Reading mutations in an antibody Fv against the PLAT domain of phospholipase C

The target is the PLAT domain of Clostridium perfringens phospholipase C: KELVAYISTSGEKDAGTDDYMYFGIKTKDGKTQEWEMDNPGNDFMTGSKDTYTFKLKDENLKIDDIQNMWIRKRKYTAFPDAYKPENIKIIANGKVVVDKDINEWISGNSTYNIK

The starting antibody Fv is: VH: EVQLVESGGGLVQPGGSLRLSCAASGFTFSDHEMNWVRQAPGKGLEWVGEIRRKSDGSTTHYAESVKGRFTISRDDSKNSLYLQMNSLKTEDTAVYYCARGVQDEVDGLVNGVTMDPWGQGTTVTVSS VL: DIVMTQTPLSLSVTPGQPASISCKSSQSLVDNDGDILLNWVLQKPGQSPQRLIYENSNRASGVPDRFSGSGSGTDFTLKISRVEAEDVGVYYCMQNWEPPTFGQGTKLEIK

Structure prediction before any mutation:
Amino acid sequence: KELVAYISTSGEKDAGTDDYMYFGIKTKDGKTQEWEMDNPGNDFMTGSKDTYTFKLKDENLKIDDIQNMWIRKRKYTAFPDAYKPENIKIIANGKVVVDKDINEWISGNSTYNIK
Amino acid sequence: EVQLVESGGGLVQPGGSLRLSCAASGFTFSDHEMNWVRQAPGKGLEWVGEIRRKSDGSTTHYAESVKGRFTISRDDSKNSLYLQMNSLKTEDTAVYYCARGVQDEVDGLVNGVTMDPWGQGTTVTVSS
Amino acid sequence: DIVMTQTPLSLSVTPGQPASISCKSSQSLVDNDGDILLNWVLQKPGQSPQRLIYENSNRASGVPDRFSGSGSGTDFTLKISRVEAEDVGVYYCMQNWEPPTFGQGTKLEIK
Repeated sequence: KELVAYISTSGEKDAGTDDYMYFGIKTKDGKTQEWEMDNPGNDFMTGSKDTYTFKLKDENLKIDDIQNMWIRKRKYTAFPDAYKPENIKIIANGKVVVDKDINEWISGNSTYNIK
Repeated sequence: EVQLVESGGGLVQPGGSLRLSCAASGFTFSDHEMNWVRQAPGKGLEWVGEIRRKSDGSTTHYAESVKGRFTISRDDSKNSLYLQMNSLKTEDTAVYYCARGVQDEVDGLVNGVTMDPWGQGTTVTVSS
Repeated sequence: DIVMTQTPLSLSVTPGQPASISCKSSQSLVDNDGDILLNWVLQKPGQSPQRLIYENSNRASGVPDRFSGSGSGTDFTLKISRVEAEDVGVYYCMQNWEPPTFGQGTKLEIK
């Protein structure tokens, strides 16, 4: 079973980021999973559209068991970078389960909840 | 076994230049940010700068004390990190360590980046 | 830059006794997620630095549980519940909020 994320980054000046970006879920049993969103080439550039595929650790996990979803930004050793995502879509088994306009600045080490 | 081995240290006059190398093995070098940290004789530790992964543009950042004089680079095909030091001053005298940036997982979440391991260091002496 | 101030700068301890090292930062090290960007590094005599504690309270792999970190905001403490001979060295706190800076170091010796 897989989740697919489509993430667009705002076209605003300096909206992109070099920081580490993660997608995370929490299931009803309280367990969490995170995946780094890191494709070959530059990720999360100003105005970019990026796609990520996440393999679930538990093959028996049902989509209805997912209680929370988020994106999480983590700085390198120095100089946290700000990031402005535009929209995120989460696809489970070919169906859109989240489609959320964000358009908010995420600065420093931060977690942005998506349903 | 993860290893970092610095080389290229030596004696140099003020205003001179020197290039340090850090050879990495035992891990996928291209997946990690890398850092330089120095320690003046009898003194504490001072961060010098970082270089990020190629997938994040290999961007660099420096401490104010070295900005404009030092340049960090990496060659992922050789698993090597470099520090080019120009316009050296006596206050640059130190043991220079390279250190690997690592991300740790706590309770299923990736924590921030810390430095582990550190190399054994190479000594730079800037003296007239 | 964030200034990190350690006390004491030198500590002499009888084996088996506890030790405590204070570290104060010139600004809060708590990030937007509530994580504390404070680390402890140990440099044993004649060796390179090694990671001891990351994000205030998490022991690095191989670090004995007699080491513990605590604190919040600007005030942090490293404790060793029972000092052993192998614990000698210089302990540094380090912030990695931006840019990284270290405390002055605390030299731990055995009486």

The site combines a strand surface, including target Y20, Y22, E34, E36, R72 and R74, with loops carrying target D18, D19, D38, K75 to A78, and N109. At the start, heavy-chain CDR-H2 faces the acidic patch around target D38, CDR-H3 lies on the strands, and light-chain CDR-L1 meets target R74 and N109 to T111. Numbering runs sequentially along each chain.

All the complexes here are models, and every binding outcome is a prediction drawn from them rather than a measurement. Each step mutates the best design so far, which I call the reference.

Step 1 combines heavy-chain R53S and Q103F with light-chain W97D and E98Y. Relative to the reference, these make the Fv a far poorer predicted binder. Heavy-chain R53 forms salt bridges with target E36 and D38, packs against Y20 and hydrogen bonds to Y76, while serine holds no lasting contact. Heavy-chain F103 gives up the hydrogen bond to target Y22. Light-chain D97 gains a salt bridge to target K75, and light-chain Y98 rests on target T77 and A78, in a shifted pose. Taking arginine away from the acidic patch is a plausible cost, though it is not isolated.

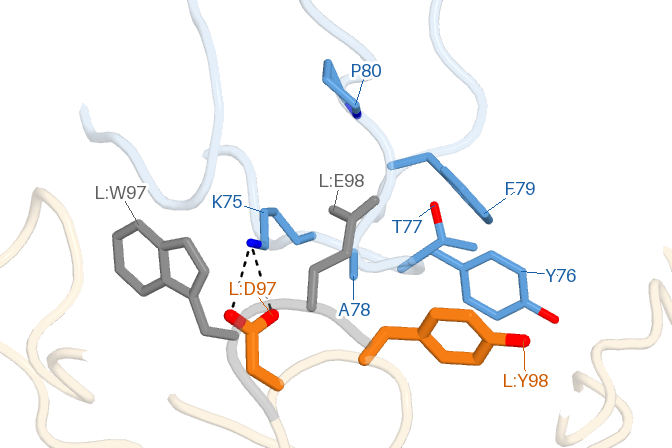
Light-chain E98Y and W97D beside target K75 to P80, with old side chains gray, new ones orange and target residues blue. The close-ups each come from a single predicted structure, whose polar contacts are dashed; only those that persist from model to model count as bonds in the text.

Step 2 pairs heavy-chain S55T with light-chain N32T. Predicted affinity is diminished versus the reference. Heavy-chain T55 keeps the hydroxyl and its hydrogen bond to target D38. Light-chain N32 hydrogen bonds to target S107, N109 and S110, which threonine only grazes, and neighboring light-chain D31 loses its salt bridge to target R74. That makes the light-chain mutation the likelier cause.

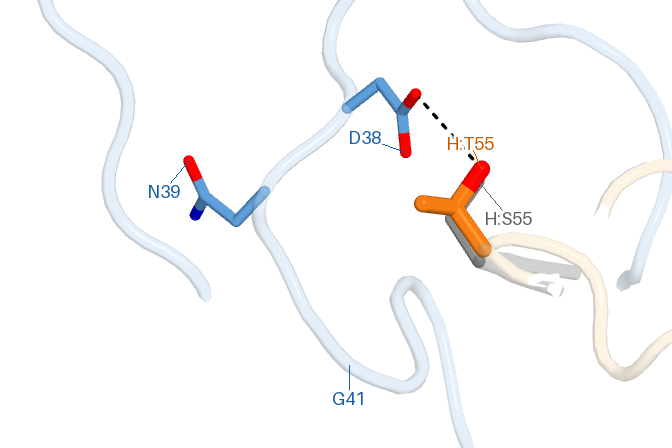
Heavy-chain S55T with target D38, N39 and G41.

Step 3 is heavy-chain N35H, which is predicted to be affinity-lowering. This CDR-H1 asparagine both touches target T77 and hydrogen bonds to it, whereas histidine keeps only the packing. The larger ring presumably cannot put a polar atom where the amide does. Farther away, the salt bridge from light-chain D31 to target R74 also disappears.

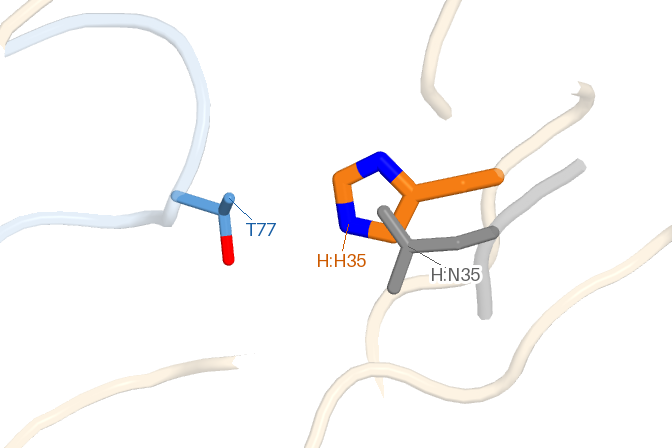
Heavy-chain N35H with target T77.

Step 4 makes heavy-chain E50W and D56R, both in CDR-H2. Under these mutations, modeled binding is about the same. Heavy-chain D56 sits near the like charge of target D38, and arginine turns that into a salt bridge while hydrogen bonding to the backbone of target D18 and D19. Heavy-chain W50 trades a hydrogen bond to the target T77 backbone for packing on Y76. The pose shifts, and heavy-chain E33 also loses its bonds to target T77. Gains and losses may cancel, and the reference stays.

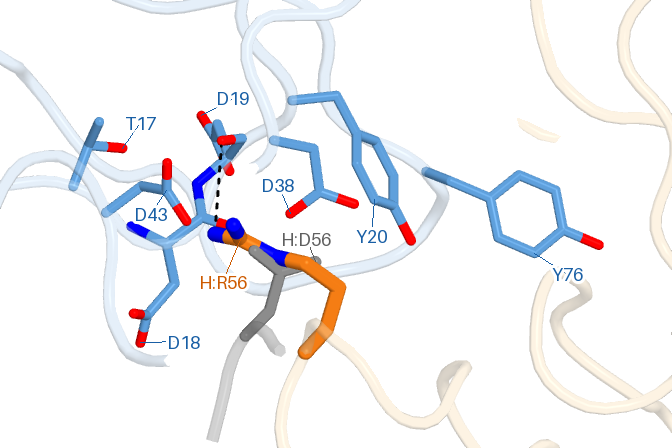
Heavy-chain D56R with target D18, D19, Y20, D38 and Y76.

Step 5 is light-chain E98T. With it applied, binding is expected to be maintained. This CDR-L3 glutamate only brushes target A78, and threonine only brushes target T77, so little seems to be at stake in the swap. It is not carried forward.

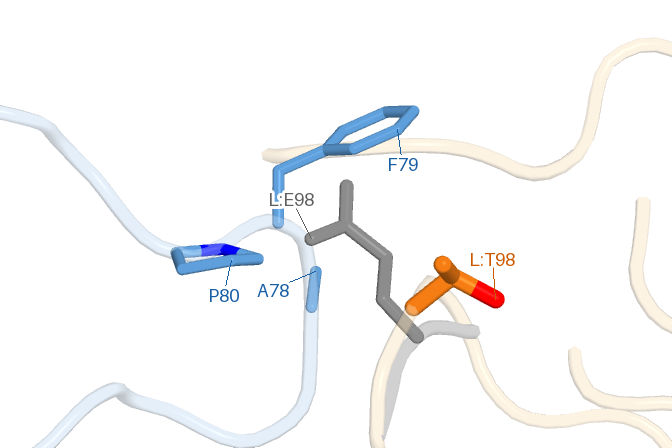
Light-chain E98T with target A78, F79 and P80.

Step 6 combines heavy-chain E33S, R52M and Q103R with light-chain L37Q. Relative to the reference, the result is a poorer predicted binder. Heavy-chain S33 lacks the glutamate's hydrogen bonds to target T77. Heavy-chain M52 still lies against target Y76 but cannot reproduce arginine's salt bridge to target D19 or its bond to the F79 backbone. Heavy-chain R103 gains a salt bridge to target E36 as heavy-chain R53 loses its own, and light-chain 37 remains marginal. Lost polar contacts probably outweigh the gain.

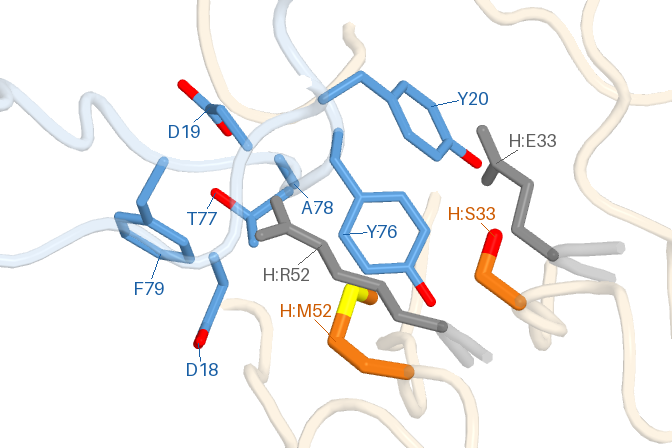
Heavy-chain R52M and E33S with target D19, Y76, T77 and F79.

Step 7 pairs heavy-chain E33L with light-chain E98W. Computed affinity falls below the reference. Leucine keeps contact with target Y76, but its side chain cannot hydrogen bond to T77. Tryptophan settles against target T77 and A78, while heavy-chain W47 and E50 lose their hold on that alanine. The new bulk may simply displace existing packing.

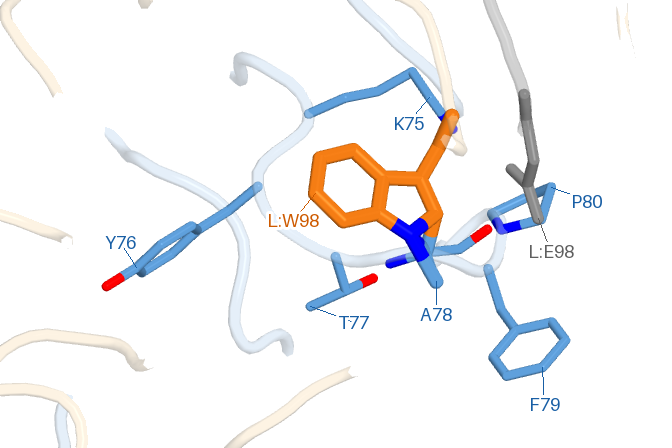
Light-chain E98W with target K75 to P80.

Step 8 is light-chain E98I, which comes out as affinity-preserving in the prediction. Isoleucine only skims target K75, T77 and A78. Light-chain W97 gains packing on target K75, and light-chain D31 loses its salt bridge to target R74. Hydrophobicity alone appears to buy nothing here, and the starting Fv remains the reference.

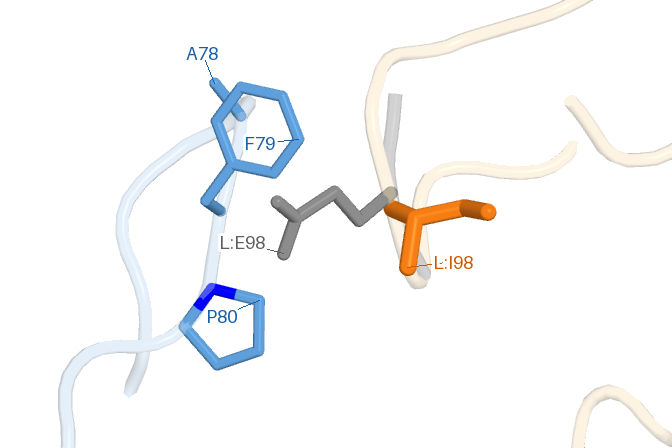
Light-chain E98I with target A78, F79 and P80.

Step 9 pairs heavy-chain S55G with light-chain W97E. Under this pair, predicted binding is worse. Glycine removes the hydroxyl that bonds to target D38, and glutamate gains a salt bridge to target K75, which tryptophan hardly reaches. The pose moves, and heavy-chain E33 loses its bonds to target T77. As in step 1, an acid at light-chain 97 finds the lysine without rescuing the variant.

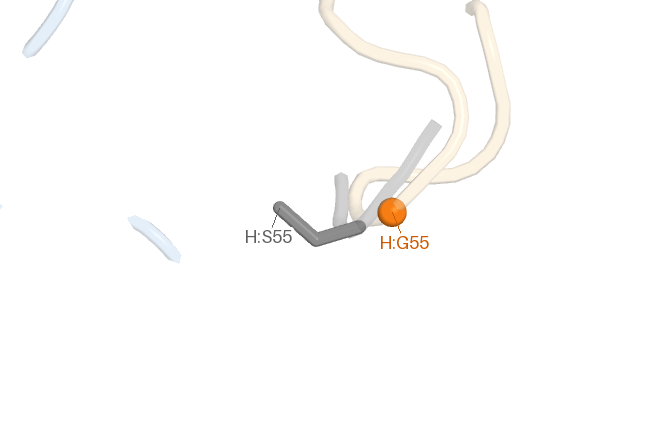
Heavy-chain S55G, with the old binder laid onto the new pose and no target residue close enough to draw.

Step 10 combines heavy-chain D56Y and V113I with light-chain L37F and E98D. With these applied, binding is predicted to be enhanced. Heavy-chain Y56 removes a negative charge beside target D38, packs against that residue and target Y20, and hydrogen bonds to target E36. Heavy-chain I113 keeps valine's contact with target Y20. Two marginal positions now engage: light-chain F37 lies against target R74, and light-chain D98 forms a salt bridge to target K75 while touching A78.

The pose shifts too, bringing heavy-chain R52 onto target Y20 and taking heavy-chain E33 off target Y76 and T77. Less repulsion and broader packing plausibly explain the gain, but no single mutation can claim it. All four enter the reference.

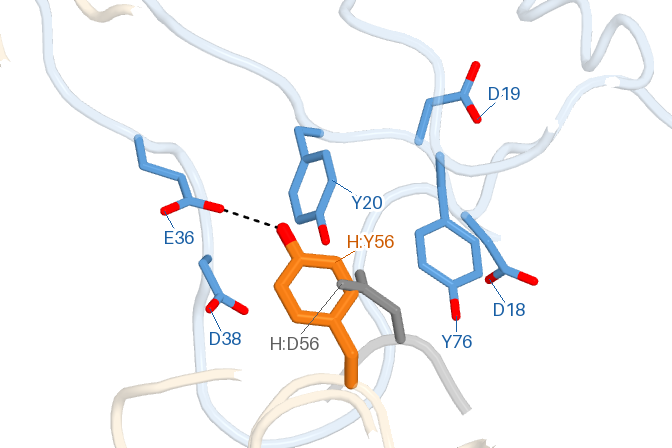
Heavy-chain D56Y with target Y20, E36, D38 and Y76.

Step 11 pairs heavy-chain V110I with light-chain D35R. Relative to the new reference, they make the Fv a better predicted binder. In CDR-H3, isoleucine keeps the packing on target Y22 and E34 and extends it to W35. Its backbone still bonds to target E34 and R72, though no longer to R74. In CDR-L1, the charge reversal trades salt bridges with target R72 and R74 for one with target E34. The new arginine also packs against target R72, a like-charge approach that the nearby glutamate may offset. Their contributions are not separated, and both are carried forward.

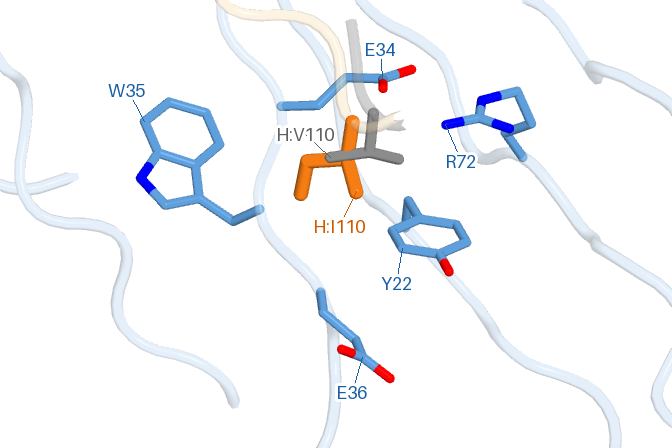
Heavy-chain V110I with target Y22, E34, W35 and R72.

Step 12 is heavy-chain S55T alone. Predicted affinity is retained from the reference, which stays unchanged. Either hydroxyl hydrogen bonds to target D38. This supports blaming light-chain N32T in step 2, although the background has changed since then.

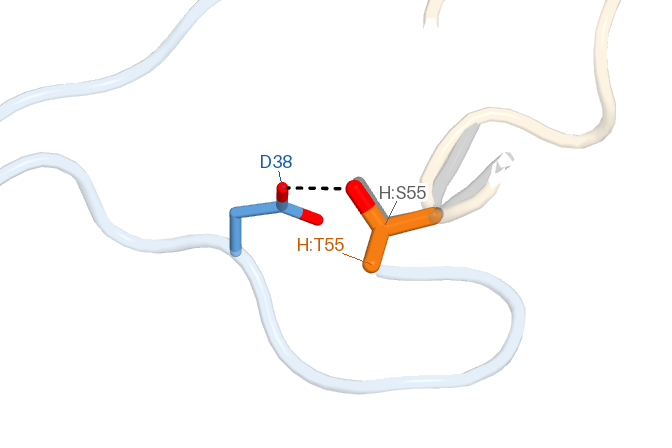
Heavy-chain S55T with target D38.

Step 13, heavy-chain Y56R with light-chain F37Y, is modeled as affinity-preserving. Arginine keeps the packing on target Y20 and replaces tyrosine's hydrogen bond to target E36 with a salt bridge to D38 and bonds to the D18 and D19 backbone. Light-chain Y37 lies against target R74 and N109 just as phenylalanine does. The acidic patch seems to accept either solution at heavy-chain 56, and neither mutation is kept.

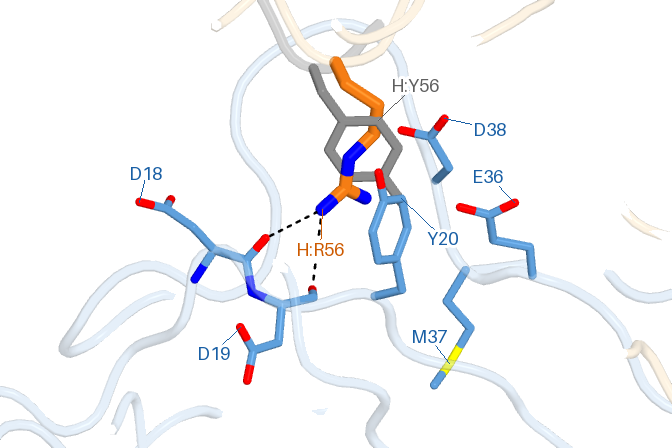
Heavy-chain Y56R with target D18, D19, Y20, E36 and D38.

Step 14 combines heavy-chain R52V, G108T and I110N with light-chain R35D. Under these mutations, predicted binding is far worse. The variant cannot be placed reliably on the target, so only the old contacts offer clues. In the reference, heavy-chain R52 engages target D18, Y20 and Y76, heavy-chain G108 pairs backbone to backbone with target E34, and heavy-chain I110 covers target Y22, E34 and W35. Light-chain R35 supplies a salt bridge to target E34. Disturbing CDR-H2 and the contacts around that glutamate together is probably too much, but the blame cannot be divided.

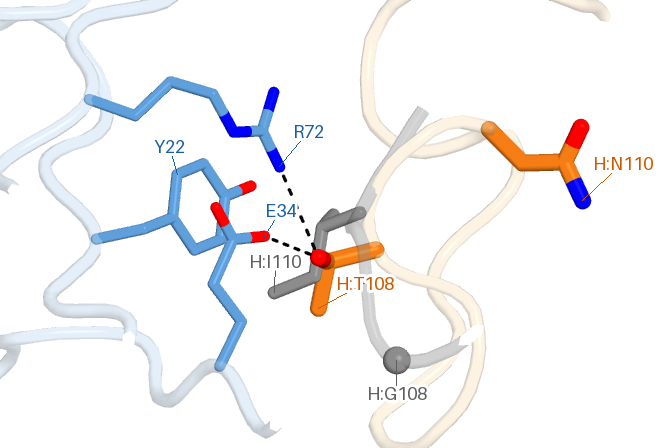
Heavy-chain G108T and I110N with target Y22, E34 and R72, the old binder laid onto the new pose.

Step 15 makes heavy-chain S55T and L109R. With both applied, binding is expected to be maintained. Threonine again holds target D38. In CDR-H3, arginine preserves leucine's packing on target T32 and E34 and adds a salt bridge to the latter, but it also approaches target R72. Attraction and repulsion may balance, and the reference stands.

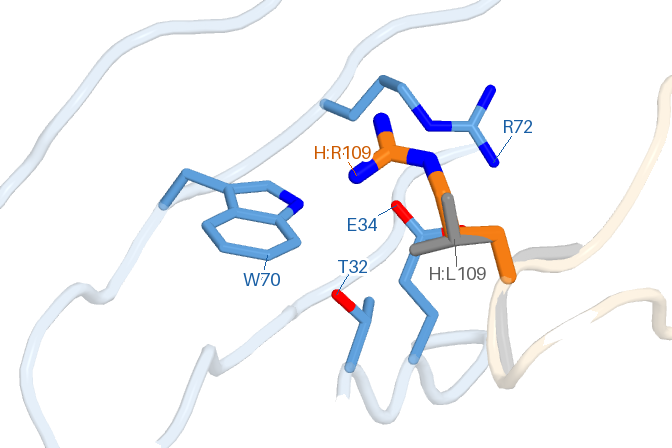
Heavy-chain L109R with target T32, E34, W70 and R72.

Step 16 is light-chain P99D. Relative to the reference, it makes the Fv a slightly better predicted binder. This CDR-L3 proline rests on target T77 and A78, whereas aspartate hydrogen bonds to the A78 backbone. Light-chain W97 gains packing on target K75 as light-chain D98 loses its salt bridge there. That trade fits a small net gain, and the mutation is kept.

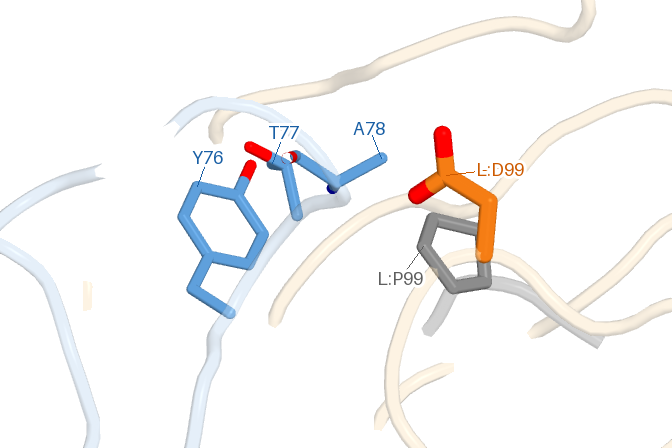
Light-chain P99D with target Y76, T77 and A78.

The best design overall carries heavy-chain D56Y, V110I and V113I with light-chain D35R, L37F, E98D and P99D. It is predicted to bind far better than the start, with a confidently modeled interface.

Its sequence is: VH: EVQLVESGGGLVQPGGSLRLSCAASGFTFSDHEMNWVRQAPGKGLEWVGEIRRKSYGSTTHYAESVKGRFTISRDDSKNSLYLQMNSLKTEDTAVYYCARGVQDEVDGLINGITMDPWGQGTTVTVSS VL: DIVMTQTPLSLSVTPGQPASISCKSSQSLVDNDGRIFLNWVLQKPGQSPQRLIYENSNRASGVPDRFSGSGSGTDFTLKISRVEAEDVGVYYCMQNWDDPTFGQGTKLEIK

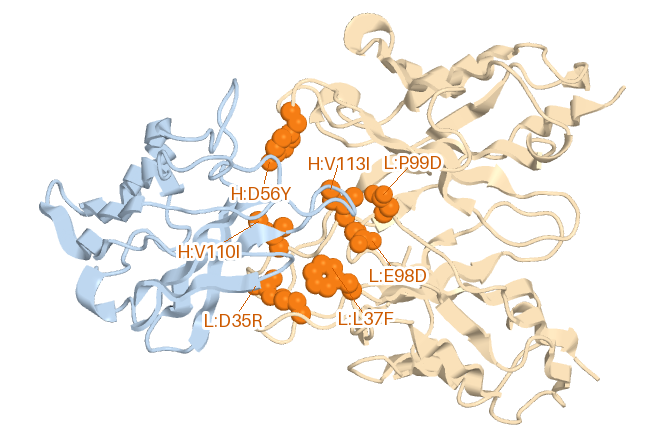
The whole final complex, with the target pale blue, the binder pale orange and side chains that differ from the start as orange spheres.

At the target's acidic patch, the predictions favor positive charge and hydrogen bond donors: arginines at heavy-chain 52 and 53, serine or threonine at 55, and tyrosine or arginine at 56. Along the strands, they favor a CDR-H3 whose backbone pairs with target E34, with glycine at heavy-chain 108 and isoleucines at 110 and 113 covering target Y22 and Y20. On the light chain, they favor asparagine at 32, arginine at 35 facing target E34, an aromatic ring at 37 against target R74 and, slightly, aspartate at 99. Most of these preferences are inferred from grouped mutations.

The predictions argue against histidine at heavy-chain 35 and, less directly, against removing the CDR-H2 arginines, replacing heavy-chain E33 with serine or leucine, or making heavy-chain 110 polar. They also give little reason to chase a salt bridge for its own sake, since variants that add one at light-chain 97 or heavy-chain 103 or 109 fare no better. The favored designs add packing and match local charge while keeping their hold on target D38 and E34.